The target is an HTH deoR-type domain-containing protein from bacteria.

Target sequence: MASADTKRLSRLTAILTQLQTKRILTSTFLAEKFGVSIRTIYRDVKALEQAGVPVITEEGKGYSLMEGYKIPPVMFSESQANALILAEQLVLKNKDRSFINDYTEAIDKIKAVLRQSEKDKANLLADRTRFEQNINRERNSDYISQLQIALTNFLLVSIDYKNEQNKNTIRVIEPFALVSTTENWLLIAWCRLRKEFRYFRLDRITRMEISAEKFQPHKMTLQEYFDKYY

Starting minibinder sequence: MLEVLNELLELGRELANADSEEEIQRAVDKILQKVADALDETGDIPGVKAVLAAVALVVPPKNQTIGNIFHTFFRLVMMALDEEENN

Modelled complex:
């Protein structure tokens, strides 16, 4: 990065700081303050606009900022926020404490900007998802994403499932938890046909359809499930 | 590049928590100098861009006023590096 570029970037930030503290600033004032030409100030203001700063130019008066403007943080879909929050569990295995702390702080900020219902879904997903080994291979990415949505929204799911004898069966299930193993993803779900919790291997699901119909959430943690049924 | 990341995280937190115009400008100048030094040492524009993106993502500005300056500054630096990369 050339020395002239660093001087300009420093000046651009200083101009923005001035615009945030003052109502209206003239190009003449800015040019004199920073020891540059008026033409340079014109280009600087254009660069601020290109970065998303809502500069208002008032003929004969100068520059101001749109009142109440906010440069937004990165916007996240529900799926993207869920992915970032789940990745925290992998980050916690990192040896670098400062990286862990910074990542955790970022996740806390993401949670803080989510609506309350989205926070509850993200926390539920983190509780209901378990990584037992460091496996980054996705074998059924469409099913996993759909099951994460169904699990956090308490939606019934219909699956075509091949049992151990390769017989295809149809099940209506209430998703509860996702577990990653060395070779497979497992779904823990209440099976309405059997009236019990069952493990379903995702690689044995041949068809999946998520219903708009909701089920009553199961009131236990994944650890309580394991303590009870293991 | 891990050392560059750690140093820029520290400086990014300095900017994110600045209380005055002087503190803002000091942090900005330190960040720019560190970016310039990292590019002189490595020549790795994509690597420095990745580090800056990570810092901008994880460092929380203390309020909206500083946040506007913080996010605008990092966008401006990224735009300048994009331009240098394309020359």
């Amino acid at each position: 990065m050339a020395s002239a570029d660093t001087k300009r970037l420093s000046r651009l930030t200083a101009i923005l700081t001035q615009l945030q503290t003052k109502r209206i600033l003239t190009s003449t004032f800015l040019a004199e303050k920073f020891g540059v030409s008026i033409r340079t100030i014109y280009r600087d203001v254009k660069a601020l606009e290109q970065a998303g700063v809502p500069v208002i130019t008032e003929e004969g008066k100068g520059y101001s900022l749109m009142e109440g403007y906010k440069i937004p943080p990165v916007m996240f879909s529900e799926s993207q926020a869920n992915a970032l929050i789940l990745a925290e569990q992998l980050v916690l295995k990192n040896k670098d404490r400062s990286f862990i702390n910074d990542y955790t702080e970022a996740i806390d900020k993401i949670k803080a900007v989510l609506r309350q219902s989205e926070k509850d879904k993200a926390n539920l997903l983190a509780d209901r998802t378990r990584f037992e080994q460091n496996i980054n291979r996705e074998r059924n990415s469409d099913y996993i994403s759909q099951l994460q949505i169904a699990l956090t929204n308490f939606l019934l799911v219909s699956i075509d499932y091949k049992n151990e004898q390769n017989k295809n069966t149809i099940r209506v299930i209430e998703p509860f938890a996702l577990v990653s193993t060395t070779e497979n993803w497992l779904l823990i779900a209440w099976c309405r046909l059997r009236k019990e919790f069952r493990y379903f291997r995702l690689d044995r699901i041949t068809r999946m359809e998520i219903s708009a119909e909701k089920f009553q959430p199961h009131k236990m943690t994944l650890q309580e499930y394991f303590d009870k049924y293991y | 590049m891990l050392e560059v990341l750690n140093e820029l995280l520290e400086l990014g937190r300095e900017l994110a928590n600045a209380d005055s115009e002087e503190e803002i400008q000091r942090a900005v100048d330190k960040i720019l100098q560190k970016v310039a030094d990292a590019l002189d040492e490595t020549g790795d524009i994509p690597g420095v861009k990745a580090v800056l993106a990570a810092v901008a993502l994880v460092v929380p500005p203390k309020n909206q006023t500083i946040g506007n300056i913080f996010h605008t500054f990092f966008r401006l630096v990224m735009m300048a590096l994009d331009e240098e990369e394309n020359n």

All structures and effects here are computed, and none is measured by experiment.

Entry for round 1, binder substitutions L32->H and T65->Q: relative to the start, predicted binding deteriorates sharply. L32 lies against target T6, L9 and S10, and the T65 backbone hydrogen-bonds to target Q20. The variant cannot be placed reliably. Polar histidine may suit the leucine's site poorly, but neither substitution is isolated. The start remains the working design.

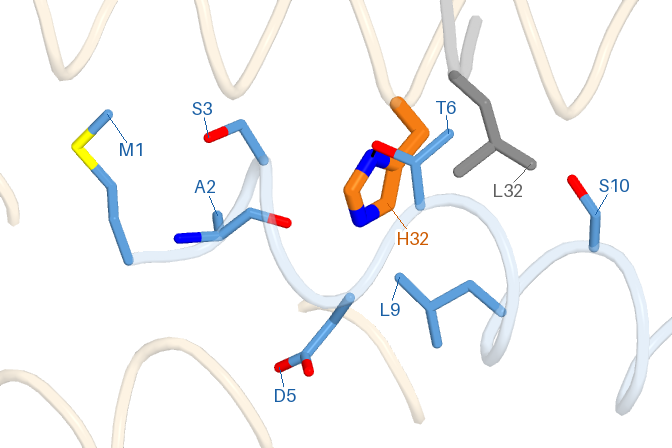
Binder L32->H near target T6, L9 and S10, with the old side chain gray, the new one orange and target residues blue. Only one of the repeated predictions is pictured each time, with dashes for its possible hydrogen bonds; a bond that most other predictions lack is treated as absent in the text.

I'd call round 2, L9->F, R75->L, L81->F and E84->K, a loser for predicted binding. Binder F9 reaches target F99, F81 keeps the contact with target M1, and K84 turns a like-charge pairing with target D5 into a salt bridge. However, the hydrogen bonds from R75 and E84 to the backbone of target A51 and M1 disappear, and binder T72 leaves target V53. These losses may outweigh the gains.

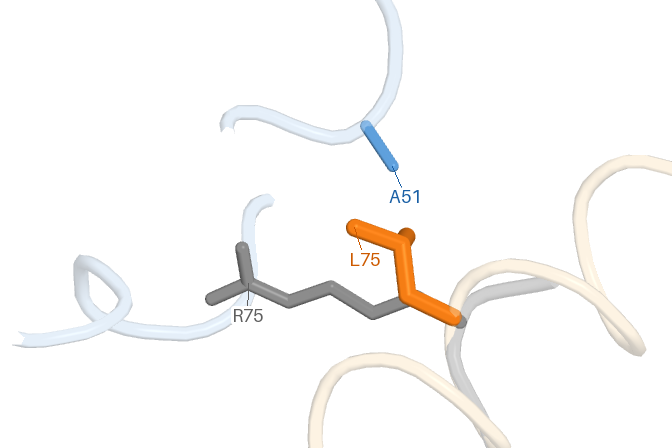
Binder R75->L beside target A51.

Round 3 change: F73->N and A80->W. Effect on the binder's modelled hold: about the same. Both old side chains only graze the target. N73 now hydrogen-bonds to target T13, while W80 bonds to target D5 and covers target L9. Binder L39 and L81 lose target M1, perhaps cancelling the benefit. Neither substitution is kept.

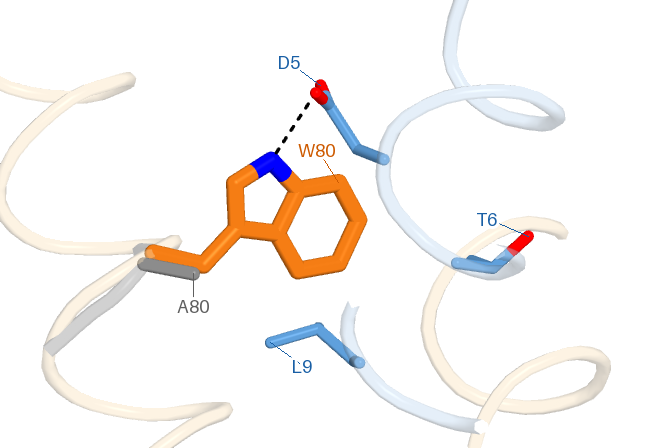
Binder A80->W with target D5, T6 and L9.

Round 4 is tagged E21->L, P61->A, H71->R and E84->Y; the binder is now predicted to bind far less readily. L21 reaches target M75 but cannot keep glutamate's hydrogen bond to target Q18. R71 loses target I71, Y84 only brushes target M1, and position 61 stays out of contact. The binder shifts, and its N68 loses a bond to the target I71 backbone.

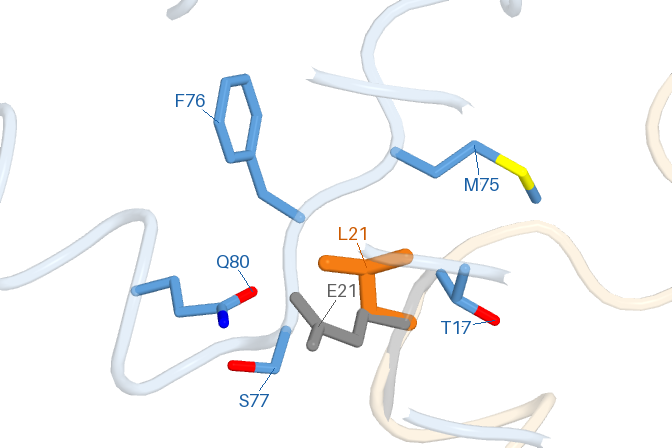
Binder E21->L near target T17 and M75.

In round 5, A80->L and L81->I, applied to the working design, yield a much looser binder by prediction. L80 spreads over target M1, D5 and L9, while I81 loses target M1. Binder Q25, V28 and E84 also gain contacts, so the contacts do not explain the drop.

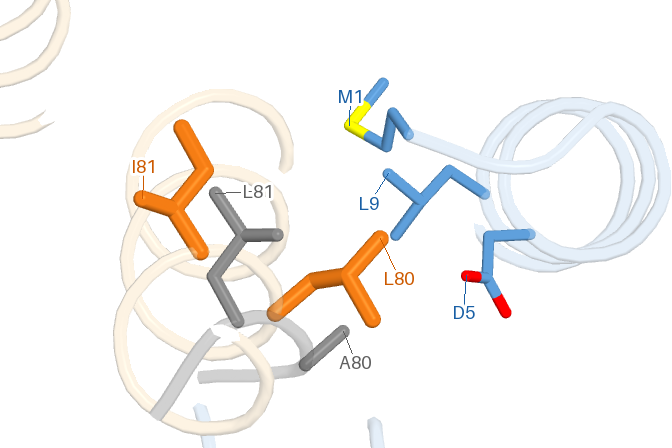
Binder A80->L and L81->I with target M1, D5 and L9.

Entry for round 6, L2->K, L39->K, Q64->K and R75->M: against the working design, computed binding deteriorates greatly. Beforehand, L2 is off the interface, L39 rests on target M1, and Q64 and R75 bond to the backbone of target Y69 and A51, respectively. No trustworthy pose emerges afterwards, so the cause stays open.

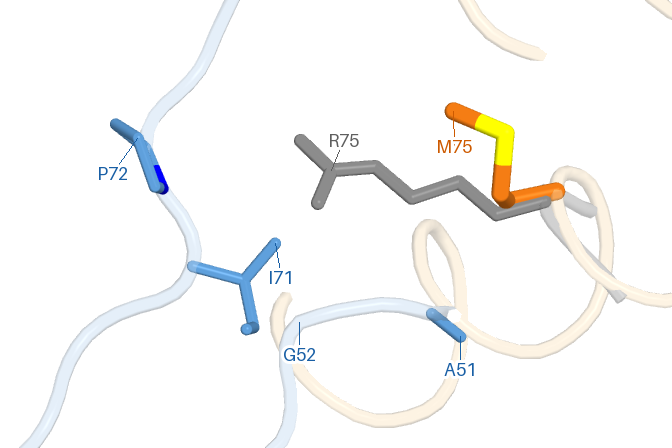
Binder R75->M overlaid near target A51, G52, I71 and P72.

I'd call round 7, I69->S and V77->W, a heavy loser for predicted binding. I69 sits against target L16, and V77 skims target M1 and L9. The variant's placement is uncertain. Serine may remove useful hydrophobic surface, or tryptophan may be too bulky.

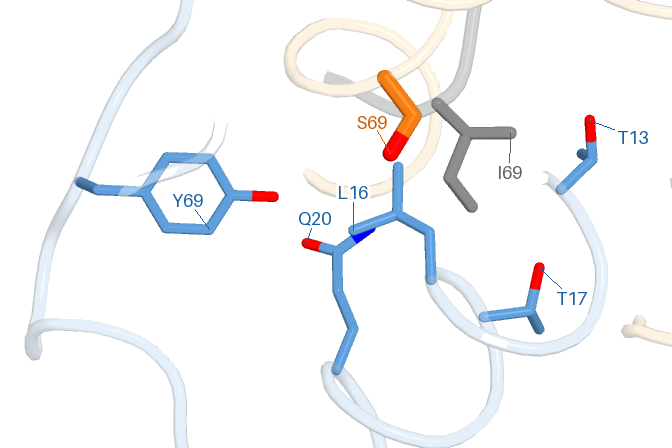
Binder I69->S overlaid near target L16, T17 and Q20.

Round 8 change: Q25->E, L39->A, Q64->M and A80->T. Expected effect on the binder's hold: looser. E25 loses glutamine's hydrogen bonds to target S10, and the short A39 hardly reaches target M1. M64 still lies along target K70 but drops the bond to the target Y69 backbone. New packing of T80 against target D5 and L9 apparently cannot compensate.

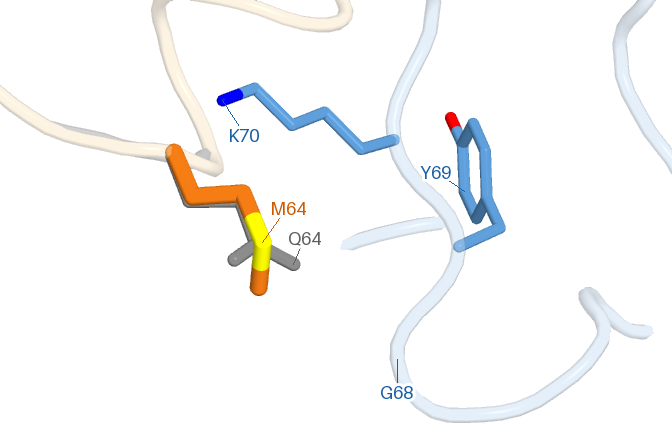
Binder Q64->M beside target G68, Y69 and K70.

Round 9 is tagged H71->Y and E84->I; the binder is now expected to bind more readily. Histidine meets only target I71, whereas tyrosine extends across target P72 and P73 too, and aromatic rings generally sit well on prolines. I84 trades a backbone hydrogen bond for packing against target M1 and removes a negative charge near target D5. Either substitution could account for the gain, and both enter the working design.

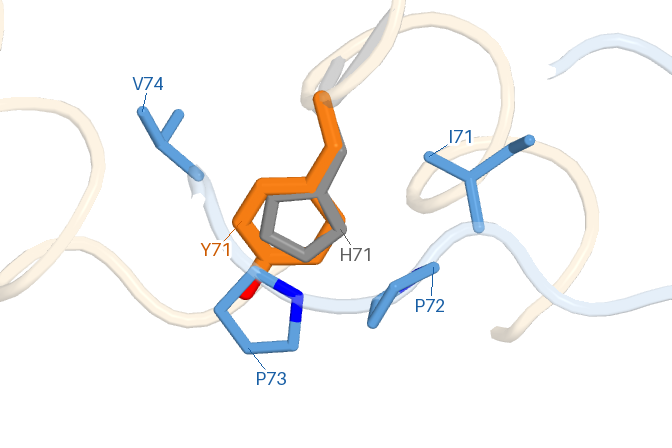
Binder H71->Y with target I71, P72, P73 and V74.

In round 10, V28->A, E41->W, Q64->M and L81->V, applied to this new working design, yield a far looser predicted binder. The smaller A28 nearly loses target T13, V81 loses target M1, and W41 stays off the interface. M64 again gives up the bond to target Y69, and the binder's T65 backbone releases target Q20. The damage may be cumulative.

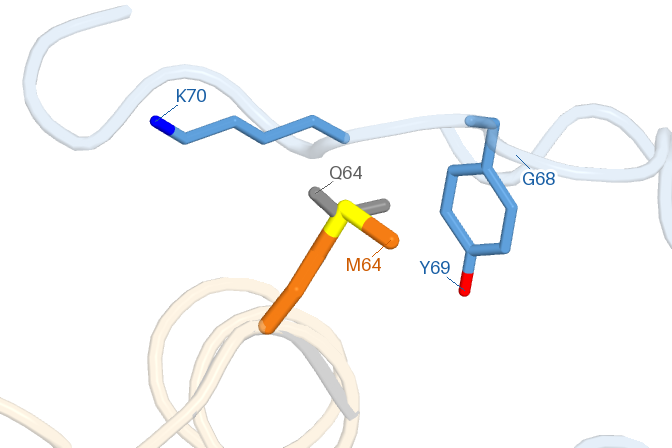
Binder Q64->M with target G68, Y69 and K70.

Entry for round 11, L9->Q and L76->F: relative to the working design, modelled binding deteriorates. Binder position 9 touches target F99 both before and after. F76 keeps leucine's contacts with target L12 and A51 and adds target L9, A47 and L48, but binder M79 comes away from target Q50 and A51. The larger ring may gain its contacts at a neighbor's expense.

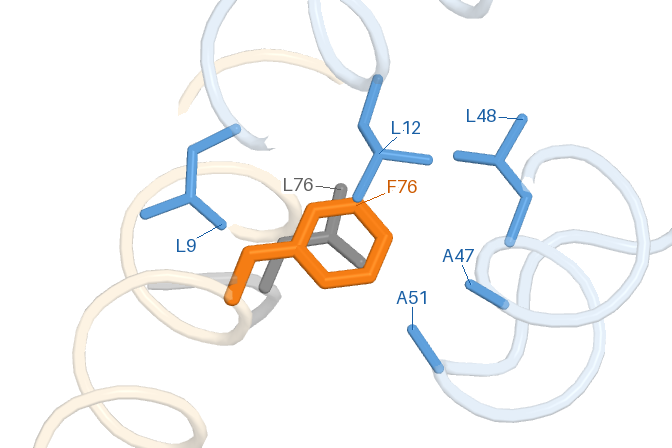
Binder L76->F among target L9, L12, A47, L48 and A51.

I'd call round 12, T65->S and N86->S, roughly neutral for predicted binding. S65 keeps its backbone hydrogen bond to target Q20 and adds one from its side chain, while position 86 makes no lasting contact either way. The extra bond brings no evident benefit, and the working design stands.

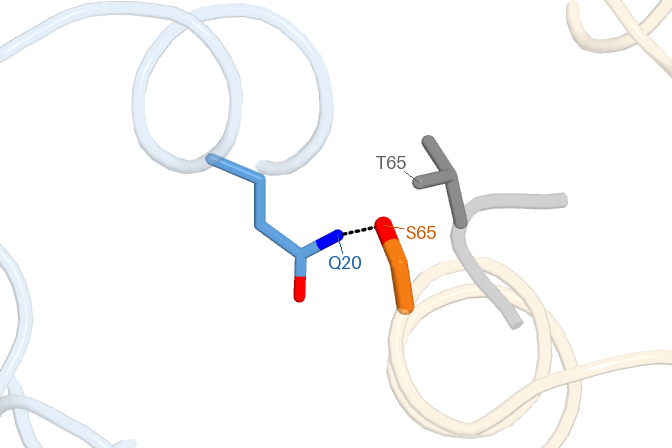
Binder T65->S beside target Q20.

Round 13 change: A36->K, L57->D, T65->S and A80->L. Effect on the binder's computed hold: tighter. L80 extends alanine's contact with target L9 to target M1 and D5, and S65 again adds a bond to target Q20. K36 only skims the target's N-terminus, while D57 gives up leucine's contacts with target A106 and I110. The pose shifts: binder R75 gains target I71 but loses packing on target A51 and a bond to target P72, and binder L81 leaves target M1.

All four substitutions are carried forward, with none credited alone. T65->S has already appeared in a neutral round and A80->L in a much poorer one, so context probably matters.

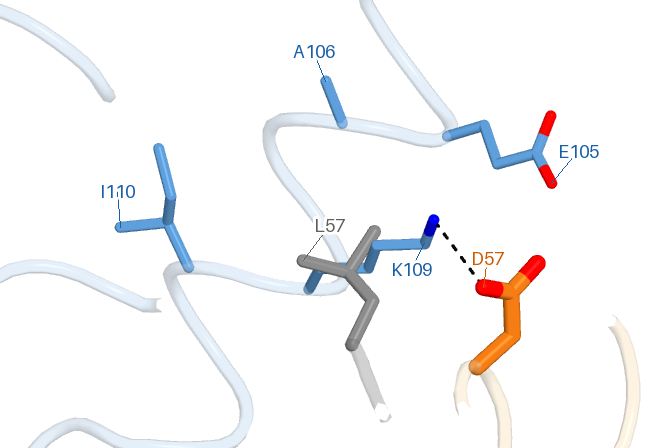
Binder L57->D near target E105, A106, K109 and I110.

Round 14 is tagged L39->D and Q64->E; the modelled binder now binds less readily. D39 exchanges hydrophobic contact with target M1 for a hydrogen bond to its backbone. E64 stays against target K70 but loses the bond to the target Y69 backbone, plausibly because glutamate lacks glutamine's hydrogen-bond donor.

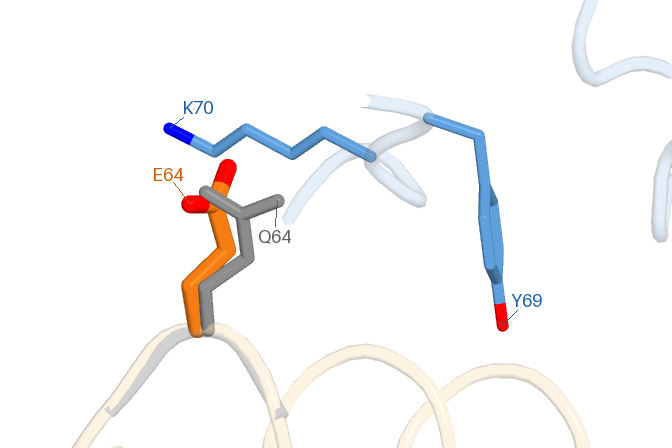
Binder Q64->E beside target Y69 and K70.

In round 15, L32->M, N68->H, Y71->I and L76->A, applied to the working design, yield a binder predicted to be much looser. N68 bonds to target Q20 and the backbone of target Y69 and I71. Y71 covers the target's prolines, and the two leucines meet target L9 and L12, among others. The variant has no dependable pose, perhaps because several anchors change together.

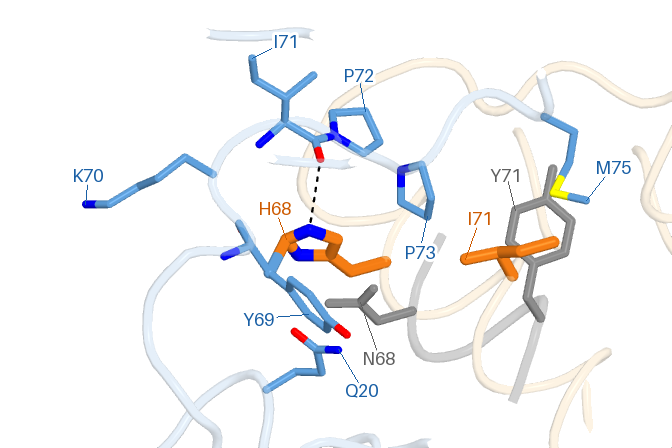
Binder N68->H and Y71->I near target Q20, Y69, I71, P72 and P73.

Entry for round 16, D29->T, D57->W, Y71->V and R75->M: predicted binding falls far below that of the working design. W57 finds target F76, L84 and I110, but V71 no longer reaches the prolines, T29 loses the bond to target S10, and M75 loses the bond to the target A51 backbone. The binder shifts, also breaking a bond from its Q25 to target S10 and those from its Q64 and N68 to target Y69. The new hydrophobic patch seems a poor exchange.

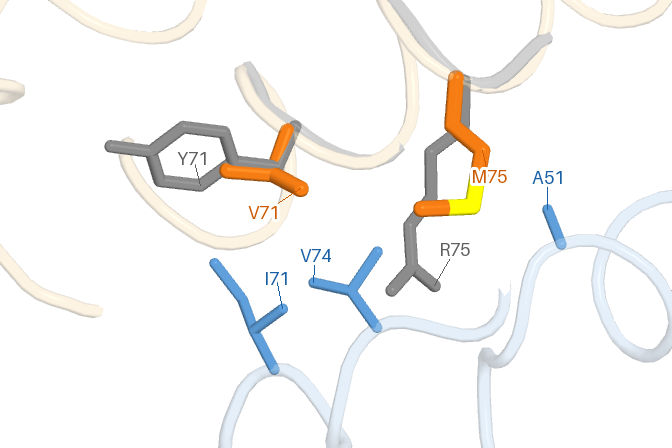
Binder R75->M and Y71->V with target A51, I71 and V74.

The best design overall comes from round 13 and carries A36->K, L57->D, T65->S, H71->Y, A80->L and E84->I. It is predicted to bind far better than the start, with a confidently modelled interface.

Final sequence: MLEVLNELLELGRELANADSEEEIQRAVDKILQKVKDALDETGDIPGVKAVLAAVADVVPPKNQSIGNIFYTFFRLVMMLLDEIENN

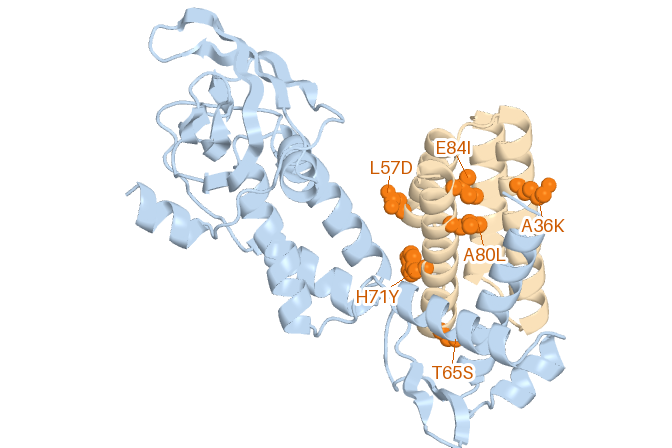
The whole final complex, with the target pale blue, the binder pale orange and side chains that differ from the start as orange spheres.

The predictions favor a binder that meets this target with its second and fourth helices. On the second, polar E21, Q25 and D29 bond to target Q18 and S10, while aliphatic V28, L32, V35 and L39 cover target T13, L9 and M1. On the fourth, they favor hydrogen-bond donors for the target's backbone (Q64, N68 and R75), serine or threonine at 65, and moderately sized side chains at 69, 72, 76 and 79 against target L12, L16 and A51. The improved combinations add an aromatic ring at 71 over target P72 and P73, and aliphatic residues at 80 and 84 near target M1.

The predictions disfavor variants that replace the donors, shrink or add polarity to the packing residues at 28, 32, 39 and 69, enlarge 76, or replace L81. Since every round combines substitutions, these preferences are inferences. Added contacts are a poor guide when established ones are lost in return.